Researcher: The target is a thioredoxin family protein from Rhodospirillales, possibly a single domain of it, and the binder is a 63-residue minibinder.

Target sequence: MRRLAIILALLPCLAAQAAWADELVMFERSGCSWCERWHREVGQAYPNSSESAQAPLRVVSLDRARPGDLKNLGPIRFTPTFVVIACGQEKGRITGYPGAMHFWGLLDSLLERPAAC

Starting binder: FGYIIMLMKKAKETGSKEDYEFAKNFINKRLTPKGKEVFKEYLKQFEKTAPEDYKFFIKVVDA

The two are predicted to dock like this:
């Protein structure tokens, strides 16, 4: 077997790190003033943050059918609700928007938790 | 970007070293270097309407 085949076998290991990225899911609905406040105060900063490199944002509206990969999260009773997902499983959540400073602090604590995988 | 702008406005209004350092450290902790460039592009909307605020905001981001 040529030396090129050994190099190709190592590439899957490097890609596996990207496959375990956490995800931050924000559940919202129309008319949610606290959701609007989060978007105004944090929403533009988040995709430009180091936290988003670990947990890219996915905004999900409760006004529409829940995506199938999120059906196992159980009920979402309040908006906004932020869920950190790792390996397809909830690592923790933030119910409501407590203001930007507390939001970032709570999120950092959730992101520091070990993933189930 | 509303929270960061609020922090910078407070720092400008109070003139305190503590508020200035808090805004600077928050920006450097939360935004990546690329994110700071995106934020400076966003801040250009103030260049014409609030030029003294804009100058101060850029100073904080670049500090």
């Amino acid at each position: 077997m040529r030396r090129l085949a050994i190099i190709l076998a190592l590439l899957p290991c490097l890609a596996a790190q990207a496959a375990w990225a956490d995800e931050l899911v924000m559940f919202e609905r129309s008319g949610c003033s606290w959701c609007e406040r989060w978007h105004r105060e944090v929403g533009q900063a988040y995709p430009n943050s180091s936290e988003s490199a670990q947990a890219p944002l996915r905004v999900v509206s409760l006004d529409r059918a829940r995506p199938g990969d999120l059906k196992n999260l159980g009920p979402i009773r309040f908006t906004p609700t932020f869920v950190v997902i790792a390996c397809g499983q909830e690592k923790g959540r933030i119910t409501g928007y407590p203001g930007a400073m507390h939001f970032w602090g709570l999120l950092d604590s959730l992101l520091e938790r070990p993933a189930a995988c | 970007f509303g929270y960061i702008i609020m922090l910078m406005k407070k720092a400008k209004e109070t003139g305190s070293k503590e508020d200035y350092e808090f805004a600077k450290n928050f920006i450097n902790k939360r935004l990546t270097p690329k994110g700071k460039e995106v934020f400076k592009e966003y801040l250009k909307q103030f260049e014409k309407t609030a030029p003294e605020d804009y100058k101060f905001f850029i100073k904080v981001v670049d500090a």

Where is the site?

Modeller: It spans the target's helical residues Arg40, Glu41, Gln44, Ala45, Ser50 and Glu51, the loop residues Asn48 and Ser49, and a further helical patch at Ala100, Met101, Trp104 and Asp108. Every structure and outcome here is computed, with nothing measured in a lab.

Researcher: The first round is Arg30His+Tyr42His. In the binder's second helix, Arg30 forms salt bridges with the target's Glu51 and Asp108, a backbone hydrogen bond with Ser50, and a contact with Trp104. Tyr42, in the third helix, rests against target Gln44. What do these mutations do?

Modeller: They greatly enhance predicted binding and become the baseline. His30 keeps the Ser50 bond and Trp104 contact, and trades the salt bridges for a hydrogen bond and packing with Glu51. His42 only grazes Gln44, while binder Tyr3 gains contact with target Met101. A compact polar ring may suit position 30, but either mutation could be responsible.

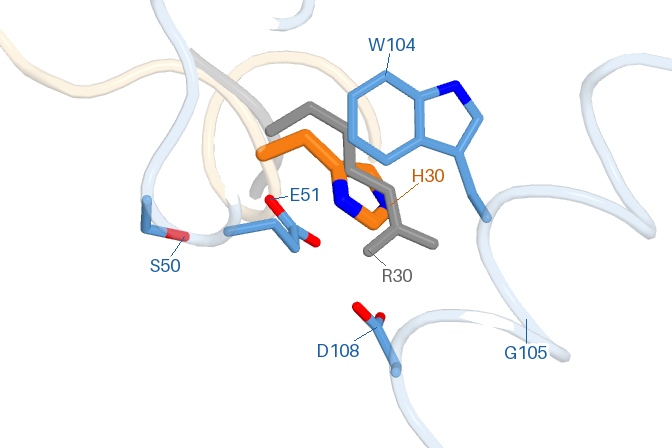
Arg30His near target Ser50, Glu51, Trp104 and Asp108, with the old side chain gray, the new one orange and target residues blue. Each close-up shows one of several predicted models, with close polar atoms joined by dashes; the text goes by what most predictions agree on, which may be fewer bonds.

Researcher: Imagine Phe22Tyr+Leu31Glu. Phe22, in the second helix, now just brushes target Met101, and Leu31, in the following loop, lies against target Asn48. How would affinity compare?

Modeller: Predicted affinity is far lower, with no reliable placement of the binder. Both mutations add polarity to nonpolar side chains, which may be costly where water is excluded.

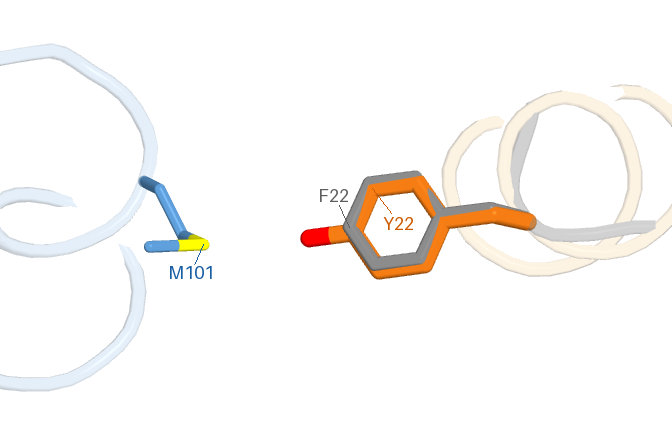
Phe22Tyr overlaid on the baseline pose, beside target Met101.

Researcher: Tyr3, in the first helix, makes a backbone hydrogen bond with target Glu41 and touches Glu41, Ala100 and Met101. After Tyr3Phe, how well does it bind?

Modeller: Less well, the prediction says. Phe3 keeps all those contacts, and binder Phe22 settles against Met101, so the contacts don't explain the loss. The missing hydroxyl presumably contributes something.

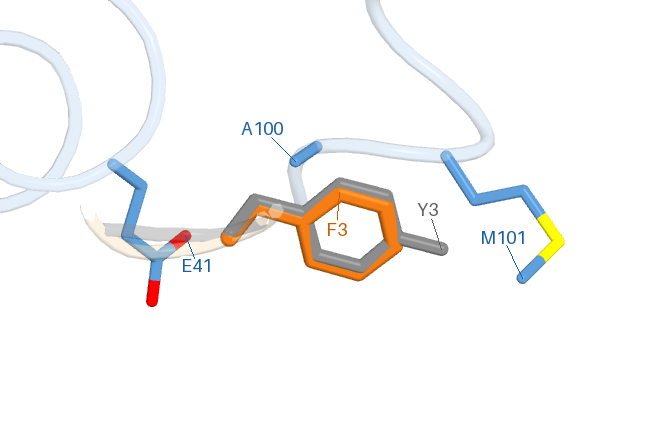
Tyr3Phe with target Glu41, Ala100 and Met101.

Researcher: Phe1, at the binder's tip, lies on target Gln44, Ala45 and Asn48, with a backbone hydrogen bond to Gln44. Loop residue Thr32 bonds backbone to backbone with Asn48 and touches Ser49 and Ser50. Would Phe1Tyr+Thr32Phe bind better or worse?

Modeller: Much worse in the prediction, which finds no convincing pose. A large ring may not fit where threonine nestles against the target's loop, though Tyr1 could also contribute.

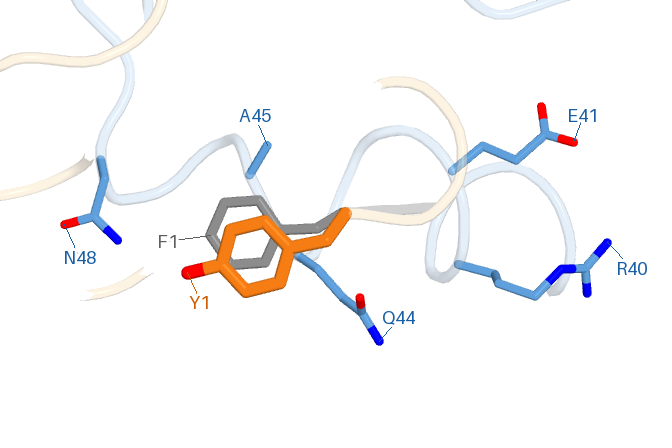
Phe1Tyr with target Gln44, Ala45 and Asn48.

Researcher: Take Phe1Tyr+Val38Glu, changing the same tip residue along with Val38, which touches target Asn48 from the third helix. Would one anticipate weaker binding?

Modeller: Yes, far weaker binding is predicted, and the pose is uncertain. Tyr1 is shared with the previous round, making it a suspect, but a new charge beside Asn48 could be disruptive too.

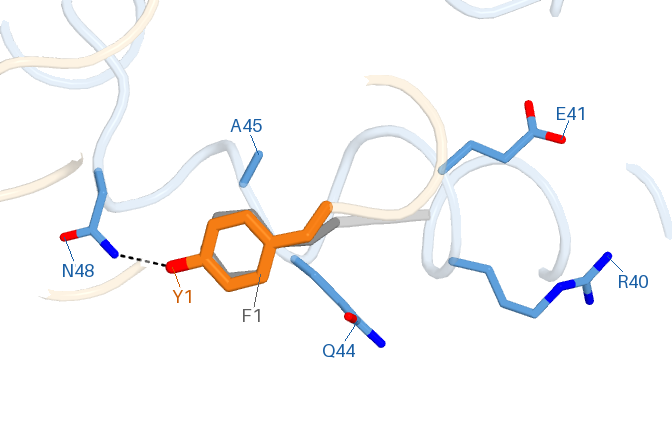
Phe1Tyr near target Glu41, Gln44, Ala45 and Asn48.

Researcher: What does Tyr3Lys do, replacing the ring that touches target Glu41, Ala100 and Met101?

Modeller: It severely impairs predicted binding, leaving no dependable pose. Lysine could in principle pair with Glu41, but a flexible, charged chain probably covers Ala100 and Met101 poorly.

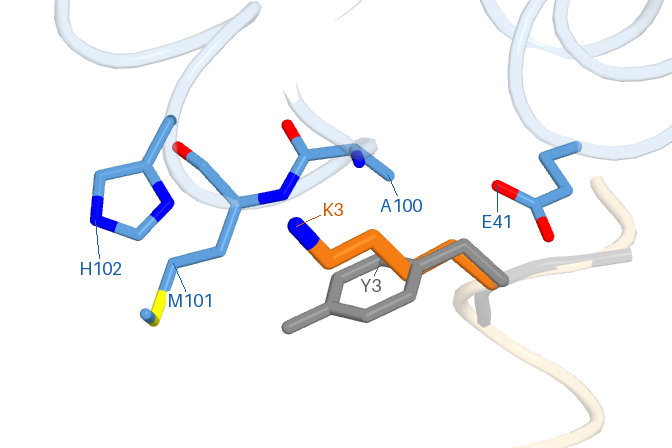
Tyr3Lys overlaid on the baseline pose, near target Glu41, Ala100 and Met101.

Researcher: Suppose the only change is Val38Asn, at the valine resting against target Asn48. How would affinity compare?

Modeller: Predicted affinity is higher, and this becomes the baseline. Asn38 forms a hydrogen bond to Asn48. That likely explains the gain, since an amide can donate and accept hydrogen bonds, whereas valine's side chain offers only nonpolar contact.

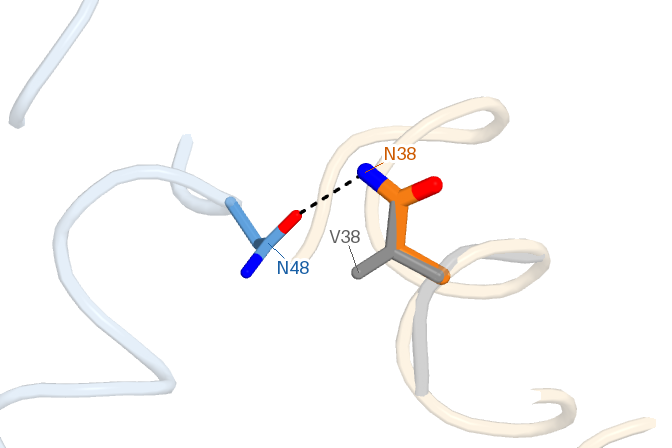
Val38Asn beside target Asn48.

Researcher: Lys29, in the second helix, lightly touches target Ser50 and Asp108, and Leu31 still meets Asn48. After Lys29Leu+Leu31Val, how well does it bind?

Modeller: Probably far less well, and the model cannot place it with confidence. Losing a positive charge near Asp108 could matter, as could shortening the side chain at 31.

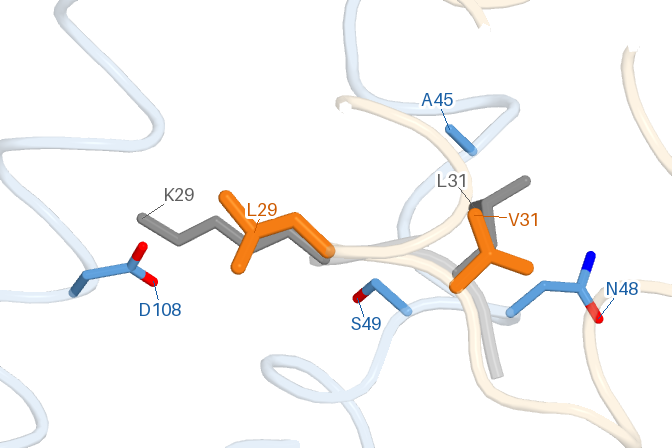
Lys29Leu+Leu31Val with target Ala45, Asn48, Ser49 and Asp108.

Researcher: Phe26, also in the second helix, sits against target Trp104. Would Phe26Asp+Leu31Met, which again changes the leucine on Asn48, bind better or worse?

Modeller: Far worse by prediction, with no trustworthy pose. Methionine is a fairly mild replacement, so I suspect the small, charged aspartate facing tryptophan, although this pair cannot establish that.

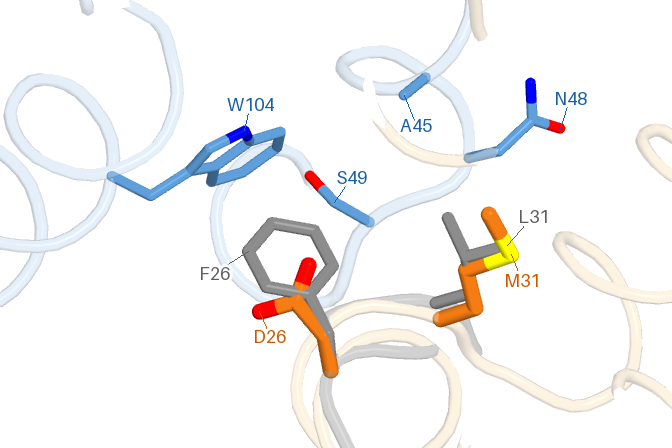
Phe26Asp+Leu31Met overlaid on the baseline pose, near target Asn48 and Trp104.

Researcher: Phe1Ile+Lys29Glu changes the ring on target Gln44, Ala45 and Asn48, and the lysine near Ser50 and Asp108. Should we expect weaker binding?

Modeller: Yes, much weaker binding is expected, and no clear pose emerges. Isoleucine lacks the ring's flat face, and glutamate may repel Asp108. Either could account for it.

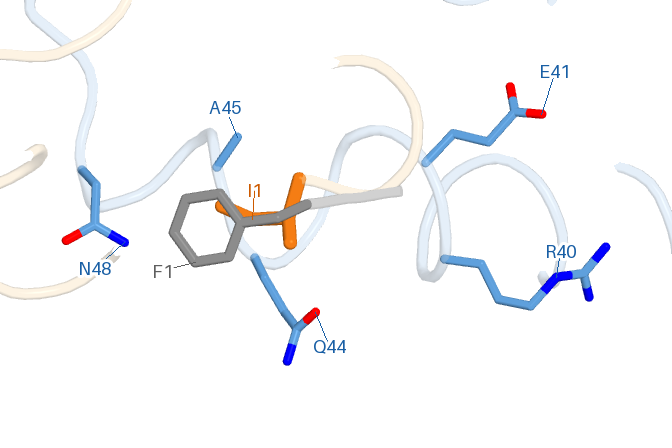
Phe1Ile overlaid on the baseline pose, near target Gln44, Ala45 and Asn48.

Researcher: Phe22 skims target Met101, while His30 hydrogen-bonds with Ser50 and Glu51 and leans on Trp104. What does Phe22Tyr+His30Glu do?

Modeller: It sharply impairs predicted binding, and the binder's position is unresolved. Glutamate near the acidic Glu51 and Asp108 plausibly causes repulsion, but Tyr22 has now appeared in two losing pairs and may share the blame.

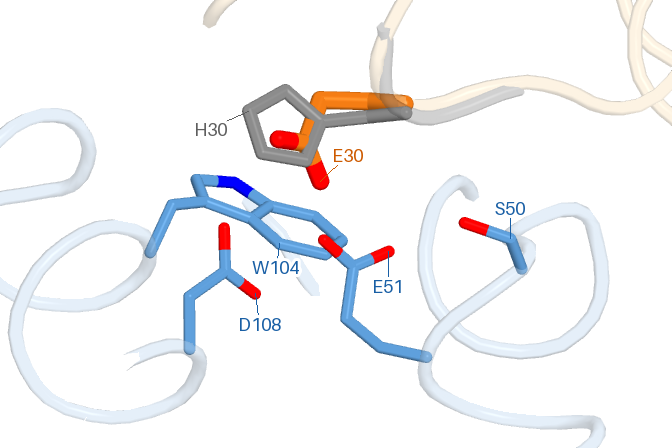
His30Glu overlaid on the baseline pose, near target Ser50, Glu51, Trp104 and Asp108.

Researcher: Imagine His30Leu alone, at that same contact with target Ser50, Glu51 and Trp104. How would affinity compare?

Modeller: Computed affinity is far lower, without a reliable pose. Leucine could cover tryptophan, but its side chain cannot hydrogen-bond to Glu51. Histidine and arginine can both engage that carboxylate, which suggests this position needs a donor.

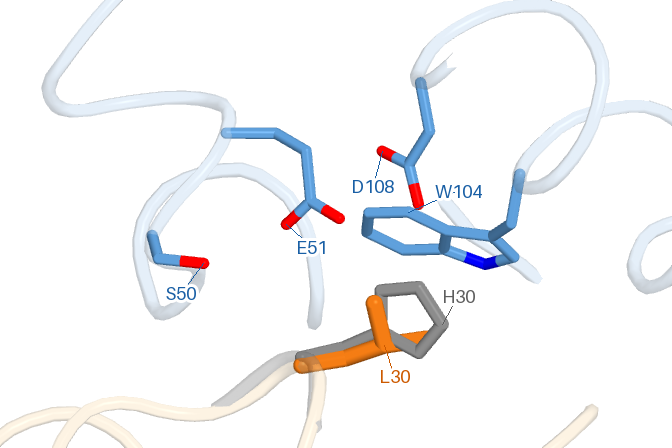
His30Leu overlaid on the baseline pose, near target Ser50, Glu51 and Trp104.

Researcher: His30Arg+Asn38Lys replaces the hydrogen-bond partners of target Glu51 and Asn48. How well does it bind then?

Modeller: Far less well, according to the model. Arg30 restores the salt bridges to Glu51 and Asp108, and binder Leu31 gains contact with Ala45. However, Lys38 touches Asn48 without a hydrogen bond, and binder Tyr3 loses Met101. The salt bridges apparently don't compensate, though the two mutations' effects can't be separated.

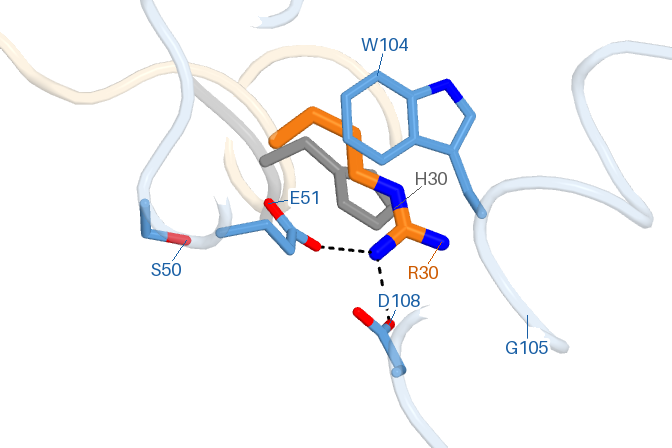
His30Arg with target Ser50, Glu51, Trp104 and Asp108.

Researcher: Would Phe26Leu, at the ring against target Trp104, bind better or worse?

Modeller: Much worse, as modelled. Leu26 loses Trp104 and only grazes Met101. Binder Phe22 gains packing with Met101, while Thr32 loses contact with target Ser49. Being hydrophobic seems insufficient here, and reaching the tryptophan probably takes a larger, aromatic side chain.

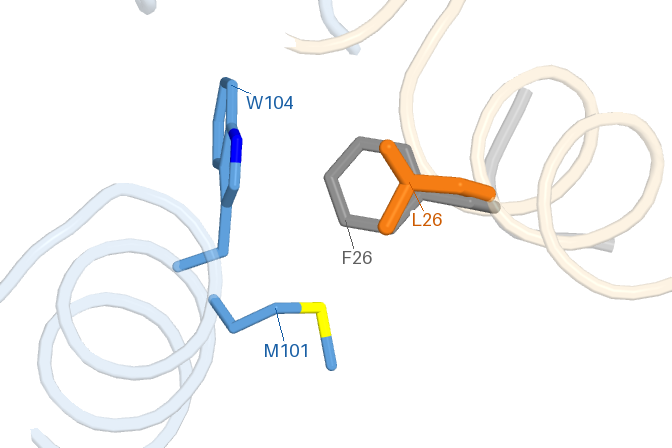
Phe26Leu with target Met101 and Trp104.

Researcher: Consider Phe1Val+Lys29Phe, at the ring on target Gln44, Ala45 and Asn48 and the lysine near Ser50 and Asp108. Would one anticipate weaker binding?

Modeller: Yes, predicted binding is far weaker, with no credible placement. Valine may cover too little of the target's helix, and phenylalanine may suit lysine's polar surroundings badly.

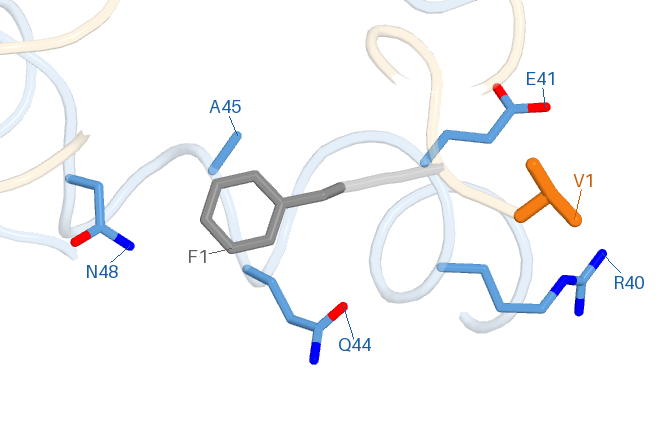
Phe1Val overlaid on the baseline pose, near target Gln44, Ala45 and Asn48.

Researcher: Phe1Trp+Leu31Ile changes that same ring, whose backbone bonds to target Gln44, and the leucine against Asn48. What does it do?

Modeller: It enhances predicted binding and becomes the baseline. Trp1 still covers Gln44, Ala45 and Asn48, though without the Gln44 bond, and Ile31 makes only glancing contact with Ala45, Asn48 and Ser49. Binder Gly2 gains a backbone hydrogen bond with target Glu41, and His30 packs against Glu51. The broader ring may seat the tip better, but Ile31 could also contribute.

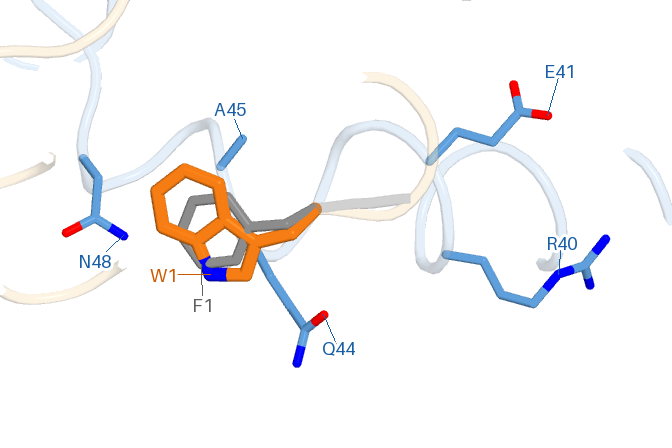
Phe1Trp with target Arg40, Glu41, Gln44, Ala45 and Asn48.

Researcher: Imagine Trp1Phe+Asn38Val, changing the tryptophan on target Gln44, Ala45 and Asn48 and the asparagine bonded to Asn48. How would affinity compare?

Modeller: Predicted affinity is far lower. Phe1 regains the Gln44 bond, but Gly2 loses its bond with Glu41, and Val38 merely touches Asn48. This fits the earlier benefit of Asn38 and hints that Trp1 helps, without isolating it.

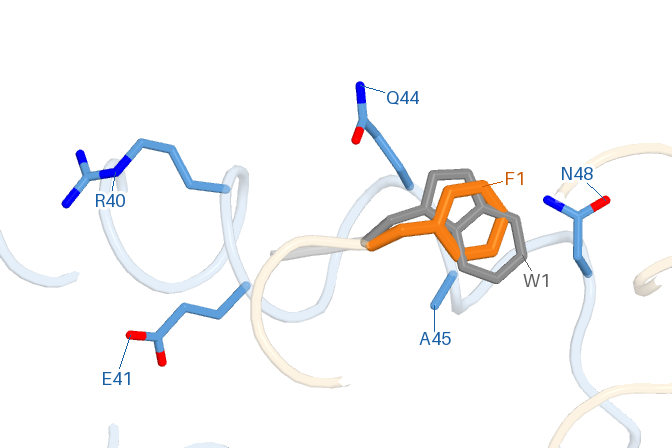
Trp1Phe with target Arg40, Glu41, Gln44, Ala45 and Asn48.

Researcher: Which design is best overall?

Modeller: The one carrying Phe1Trp+Arg30His+Leu31Ile+Val38Asn+Tyr42His. It has a confidently modelled interface and is predicted to bind far better than the starting design.

Its sequence: WGYIIMLMKKAKETGSKEDYEFAKNFINKHITPKGKENFKEHLKQFEKTAPEDYKFFIKVVDA

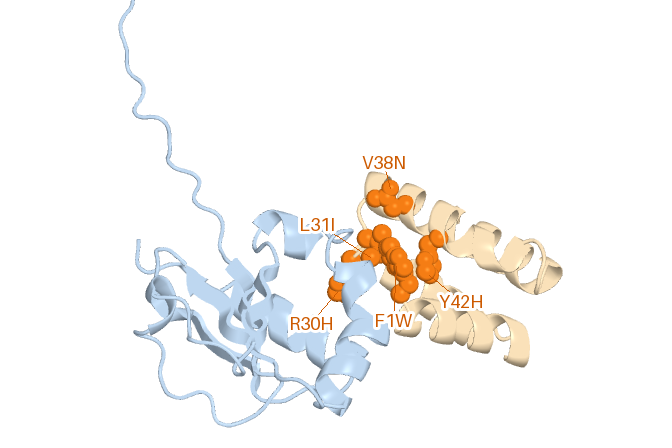
The whole final complex, with the target pale blue, the binder pale orange and side chains that differ from the start as orange spheres.

Researcher: So what does this target want from a binder?

Modeller: The predictions favor aromatic rings at three binder positions: tryptophan at 1 over target Gln44, Ala45 and Asn48, tyrosine at 3 against Glu41, Ala100 and Met101, and phenylalanine at 26 against Trp104. They also favor compact polar partners, histidine at 30 for Glu51 and asparagine at 38 for Asn48. Backbone hydrogen bonds complete the interface, from binder Gly2 and Tyr3 to the target's Arg40 and Glu41 region, and from His30 and Thr32 to Ser50 and Asn48.

Single mutations argue against lysine or phenylalanine at 3, and against leucine at 26 or 30. The support for Trp1, Ile31 and His42 comes only from pairs. With the same caution, the predictions disfavor small aliphatic residues at 1, replacing Lys29, bulk at 32, charge at 38, and acidic side chains facing the target's Glu51, Trp104 and Asp108.